# Shaping a minibinder for an alpha/beta hydrolase

The target is an alpha/beta hydrolase from Hyphomicrobiales.

Target sequence: MPEYTDENGFLHRDLAFSYRLFRPADASGECLFVLHGSGVDETTLMPLARQIAPRATLVAARGRIAQEDGFRWFERITPTRFEQESILTETAAFAAFVAEAAKRHTFDLARATFLGYSNGANLVSSLMLLHPGLVERAALLRPMPVLDEVPATDLTGTKALIIAGAADVTYAPFAPALVTLLSRHGAEIDARIVPSGHEFGDPDAAIVRQWLAASDA

Starting binder sequence: MLTAEDLEAIFRTFDRIEDGIEAIFEVAARWAAKFAVTRYNIKDSDGVYVVDFSWDGGEATITVDLEARTATVEHDGRTSTKPLDELE

Modelled complex:
């Protein structure tokens, strides 16, 4: 298939979100949904994703809101305040996209993990809270809570890894609130701190890879 | 190691911040920077927050009781409790 010849996969535009699909030669049947940060595109996390899950089929989605030369997942008011209707609209659209992609490409969502960075991590946490049961496993890099109103929801059976950056002075202070929020709703949370700022890198990759291996046991 | 100065800085943070989650939030960030904390866990019940911090070679527990307005730090088998309204 032409869409599997590129290291980043072929760009598909046949669903509500544009996405790249990458299937490694020795695919395990696991799937990794990959959600990029603000102002970039769906390719930017793919090297990290291949490093942490080299046998997973990657679904790297693109946010639908233009920002500079790239994209974001929902509208921003300030660096730490977000337009609530945009979050609700885009989260619902992404939930539908996940279901449609799984049907089209025959993904087993019980074997899926969601990897998000910054704005992408915040869409994943919104997906968990607004559409419980869809996300069974999530790795959230540099997240913060973004919903002004959180619905009554049950996250029993959901596992999440949350990685804050110790030098991420703007966003790291919000990570404990997200940990508490998800835990109160029943999620099993593994909360980590790396010495980095907002940027992700090798320390994050190592932690996520180890966490995924432990979760398979 | 936790010093008396470290404990004073922690208590001043809680005295300044009235929301327990926001206070834990700020302490976790400051602790991570000072002690190279790599992992933490937060449990809460009825306005009591128990936060475990761990790093290479160490661990500490902070218990914040927002109703009693006290903070307790446990480290190296020692326990220190202070009212949140005091600066020392």

Every structure and every effect on binding described here is computed rather than measured.

## The first strand and its neighbouring helix

Should we expect Y40F to boost binding? No, a decline is predicted. Y40, on the binder's first strand, rests against target P176, V179, A191 and I193, and its backbone hydrogen-bonds to A191. Phenylalanine keeps the ring, yet the variant finds no reliable placement. The hydroxyl seems to matter, though the contacts don't show why.

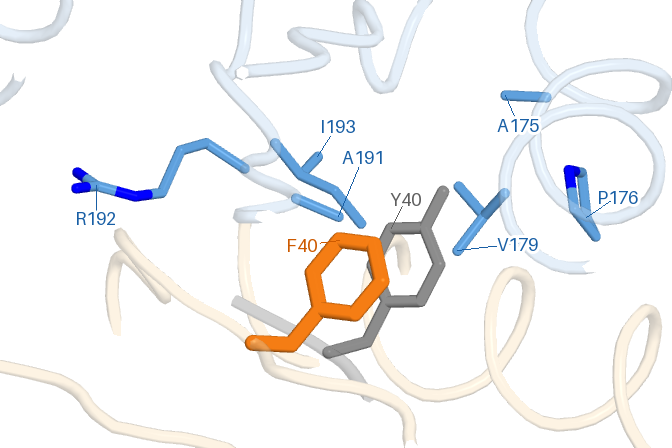
Y40F beside target P176, V179, A191 and I193, with the old side chain gray, the new one orange and target residues blue. Only one of the repeated predictions is pictured each time, with dashes for its possible hydrogen bonds; the text counts only contacts that most of the models share.

In the model, does D44I tighten or loosen the complex? It loosens it, and the docking becomes uncertain. D44, further along the strand, forms a salt bridge with target R184. Isoleucine has no charge to offer that arginine, which may explain the loss.

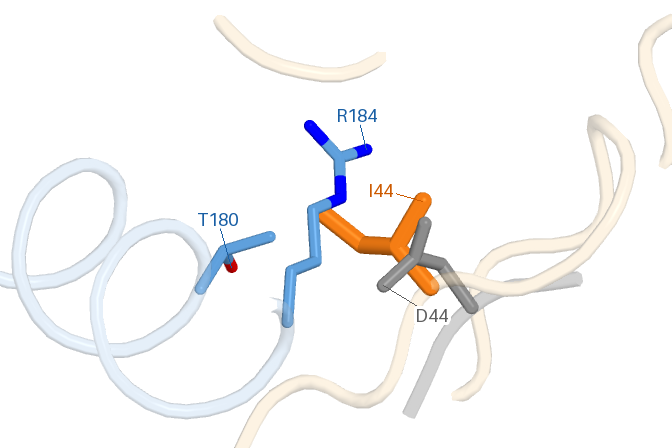
D44I overlaid on the earlier pose, near target T180 and R184.

Is F25L+A28V+Y40K worth making? Probably not; binding is predicted to fall sharply, with no dependable pose. On the binder's second helix, F25 covers target A172, P173, F174 and P176, while A28 has no steady partner. Y40K brings a charge to a largely nonpolar patch, a plausible problem, but the swaps can't be judged separately.

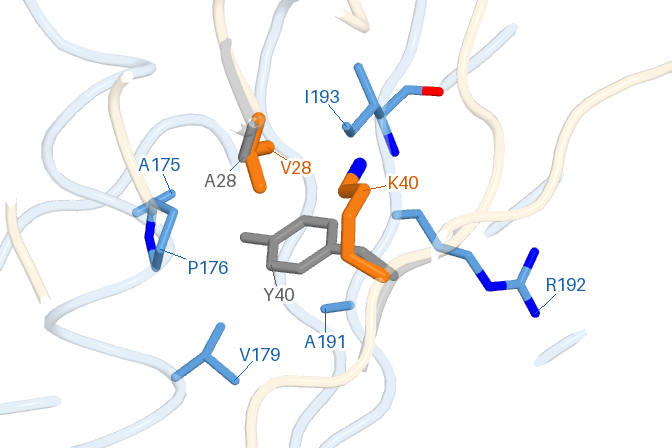
Y40K and A28V overlaid on the earlier pose, near target P176, V179 and I193.

What is I21H likely to do to binding? Likely enhance it. On the second helix, I21 touches only target A177. Histidine lies against P176, A177 and T180 and hydrogen-bonds to T180, while binder I42 picks up V179. A ring that can both pack and hydrogen-bond seems to suit this partly polar helix surface. The variant becomes the running best.

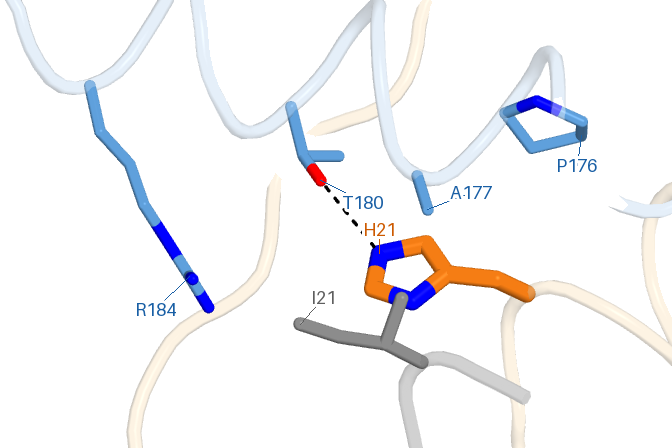
I21H beside target P176, A177, T180 and R184.

## Where the strands pair

Would Y40L hurt the binder's grip? Yes, it is predicted to weaken it greatly. In the running best, Y40 sits against target V179 and A191, with its backbone paired to A191. Leucine is hydrophobic but lacks the ring and hydroxyl, and the model cannot settle on a pose. Greasiness alone is apparently not enough.

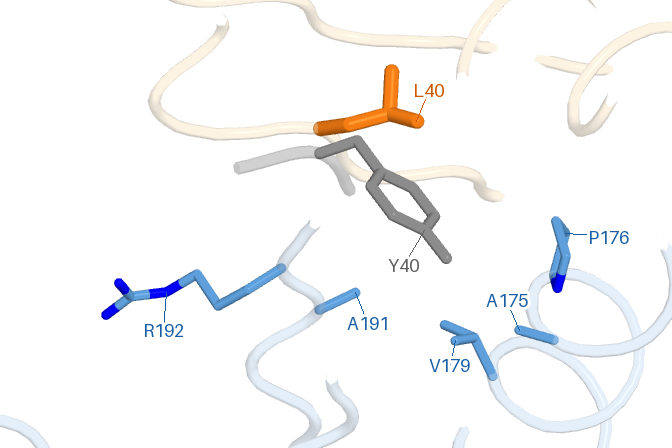
Y40L overlaid on the earlier pose, near target V179 and A191.

Should we expect a boost from R39N? No, expect a steep decline. Binder R39 forms a salt bridge with target D190 and leans on R192, despite their shared positive charge. Asparagine removes that repulsion along with the salt bridge, and no trustworthy pose remains. The attraction probably counts for more.

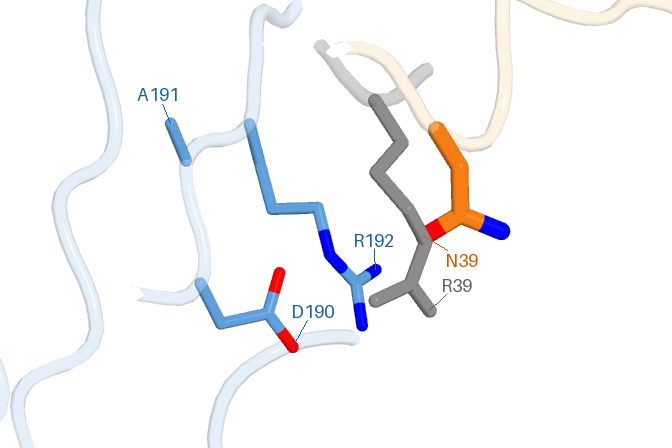
R39N overlaid on the earlier pose, near target D190, A191 and R192.

Does F25L+R39V+Y40S tighten or loosen the modelled complex? It loosens it greatly, leaving the placement unresolved. The swaps shrink the side chain covering target A172, P173 and P176, remove the charge facing D190, and take the ring away from V179. Any of these could contribute.

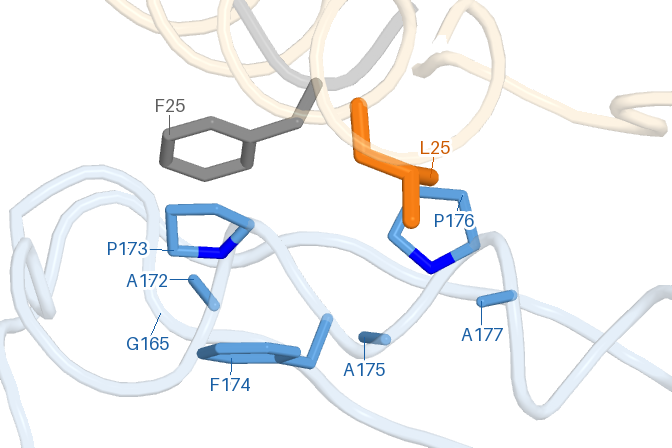
F25L overlaid on the earlier pose, near target A172, P173 and P176.

Is R39Y worth a try? Probably not; a large fall in binding is predicted. Tyrosine could in principle stack against target R192, but it cannot replace the salt bridge to D190, and the variant docks without confidence.

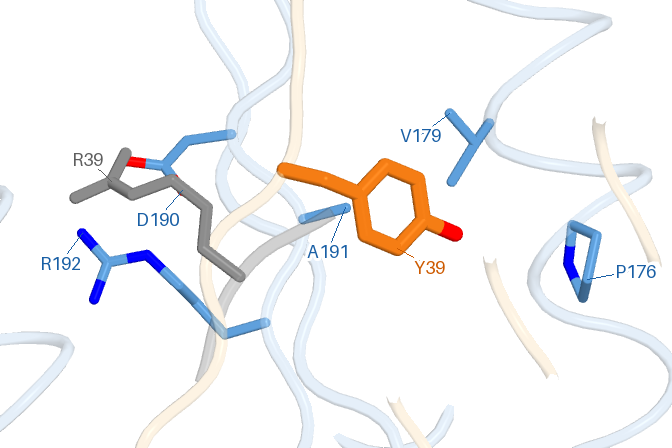
R39Y beside target D190, A191 and R192.

What is R39Q likely to do to binding? Likely diminish it severely, again with no convincing pose. Glutamine is longer than asparagine and can hydrogen-bond, but it is neutral. Every replacement so far at binder position 39 loses the positive charge facing target D190, the simplest explanation for their shared result.

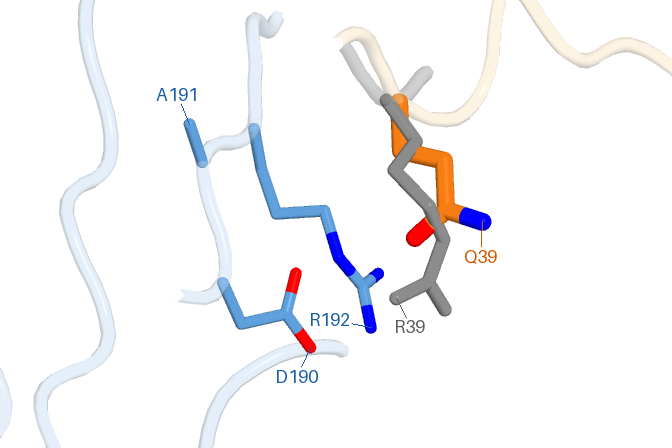
R39Q overlaid on the earlier pose, near target D190, A191 and R192.

## The helix face

Would F25A hurt the binder's grip? No, it is predicted to improve it greatly. F25 lies across target A172, P173 and P176, whereas alanine meets P176 and A177, and the pose shifts. Binder A28 gains contact with P176, and A29 with P173. H21 moves to R184, giving up P176, A177 and its hydrogen bond to T180.

The bulky ring may have been propping the helix away from the target, so that removing it lets small neighbours settle in. This variant is the new running best.

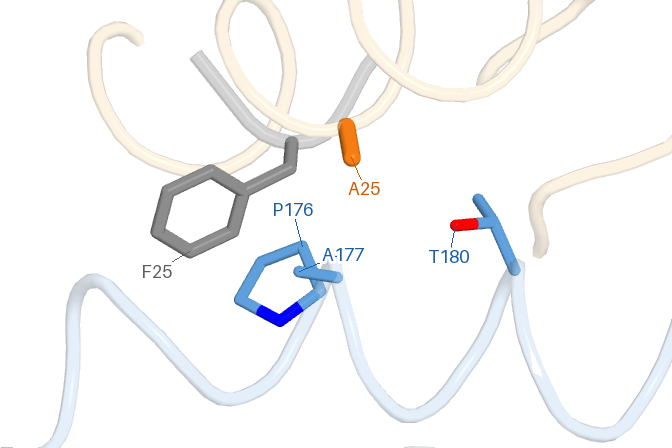
F25A near target P176, A177 and T180, with the old binder laid onto the new pose.

Should we expect H21R+A29K+A32M to boost binding? No, a large decline is predicted. At binder position 21, arginine still touches target R184 but sets like charges side by side. K29 keeps P173 and loses the contact alanine had with P176. M32 presses on P176 and I193, where alanine only grazed I193. Repulsion and crowding are both plausible, though neither is isolated.

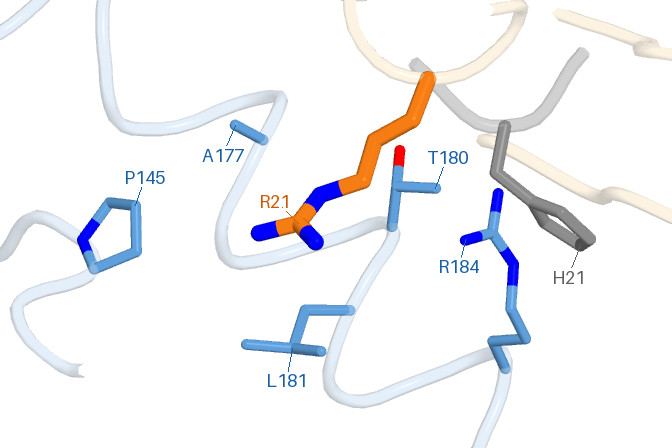
H21R near target T180, L181 and R184.

## The loop and the residues around it

In the model, does V37I tighten or loosen the complex? It loosens it. Binder V37, in the loop before the first strand, rests on target I193, and so does isoleucine. The extra carbon finds no new partner, but the contacts don't explain the decline.

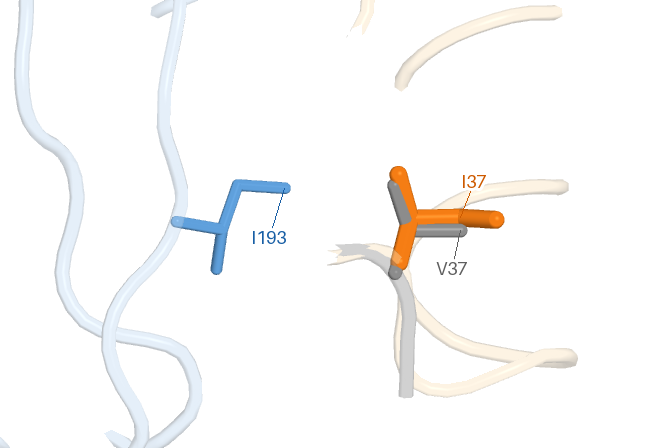
V37I beside target I193.

Is V37T+T38V+D44E worth making? Probably, yes. A gain in binding is predicted. Binder position 37 moves from target I193 to R192 and V194. V38 keeps threonine's backbone hydrogen bond to I193 and adds side-chain packing there, a natural match of nonpolar groups. D44 has no steady contact by this point, and neither does E44.

The pose shifts again. H21 leaves target R184 and recovers P176, A177 and the hydrogen bond to T180, while binder A25 loses A177 and A28 loses P176. No swap can take the credit alone, and all three enter the running best.

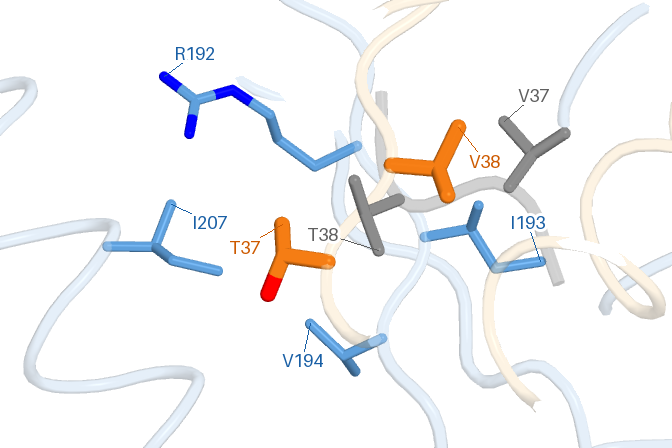
T38V and V37T near target R192, I193, V194 and I207.

What is A32Q likely to do to binding? Likely diminish it. A32, on the binder's second helix, now sits against target I193. Glutamine reaches A166, V194 and P195 as well, but binder T37 loses V194 and Y40 loses I193. The longer side chain seems to make its contacts at its neighbours' expense.

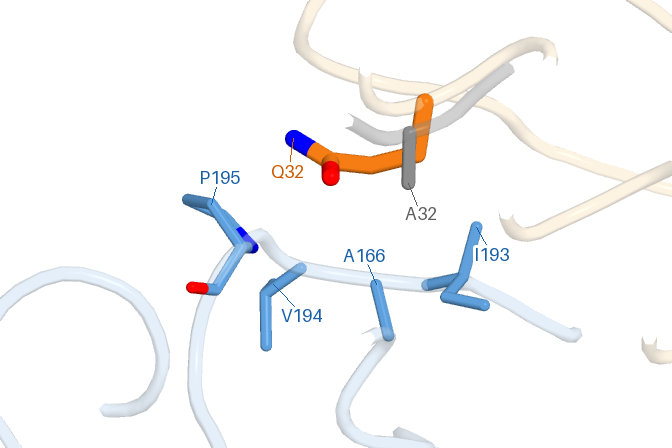
A32Q beside target A166, I193, V194 and P195.

Would A32R hurt the binder's grip? Yes, the model predicts a much weaker hold and offers no reliable pose. Arginine puts a long, charged side chain where alanine fits against nonpolar target I193. Together with the glutamine result and the variant containing methionine, this suggests there is little room here.

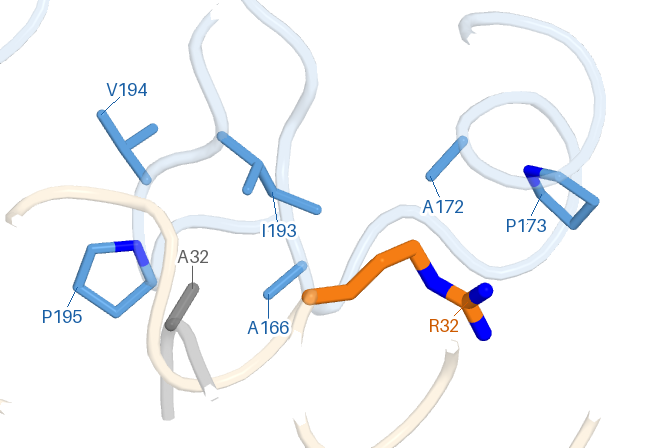
A32R overlaid on the earlier pose, near target A166, I193 and P195.

Should we expect A36G to boost binding? No, expect essentially no change. Binder A36, in the loop, only brushes target I193 and P195, and glycine does the same. The methyl group appears to contribute little, and the running best keeps alanine.

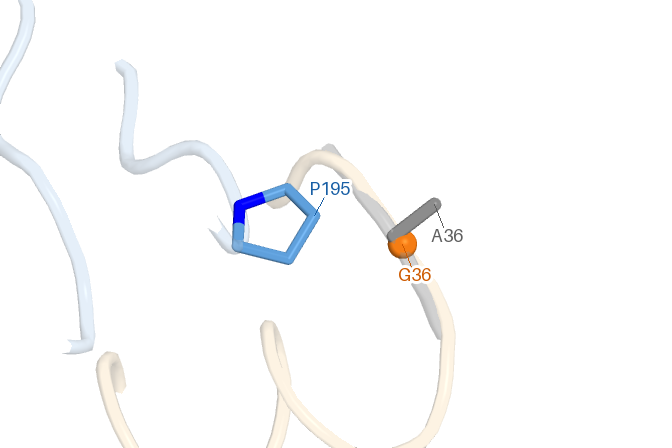
A36G near target P195.

## The whole interface

The best design overall carries I21H, F25A, V37T, T38V and D44E. It is predicted to bind far better than the starting design, with a confidently modelled interface.

Its sequence: MLTAEDLEAIFRTFDRIEDGHEAIAEVAARWAAKFATVRYNIKESDGVYVVDFSWDGGEATITVDLEARTATVEHDGRTSTKPLDELE

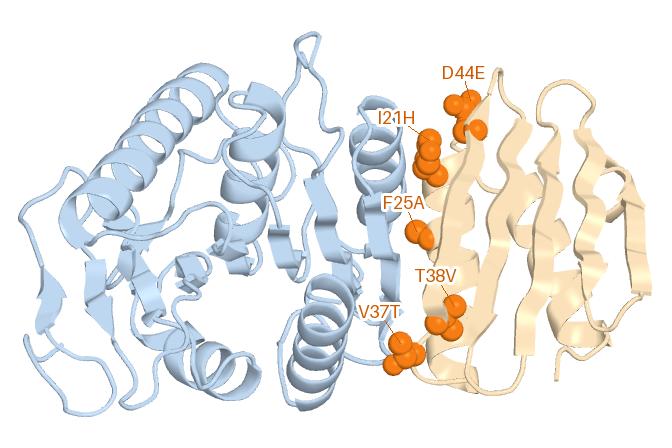
The final complex, with the target pale blue, the binder pale orange and side chains that differ from the start as orange spheres.

The predictions favor a binder strand paired with the target's, through backbone hydrogen bonds from V38 to target I193 and from Y40 to target A191. Along that strand they favor arginine at 39, facing target D190, and tyrosine at 40, against target P176, V179, A191 and I193. Binder I42 adds nonpolar packing on P176 and V179. Threonine at 37 and valine at 38 are favored as part of a combination. An acid at 44 appears useful in the starting pose, though it has no steady partner later.

On the binder's helix, the predictions favor histidine at 21, able to hydrogen-bond to target T180, followed by a low, nonpolar face. Binder I24 and A25 meet target P176, A28 and A32 meet I193, and A29 meets A166. The modelled results argue against bulk at binder positions 25 and 32, isoleucine at 37, neutral side chains at 39, and replacing Y40, even with phenylalanine.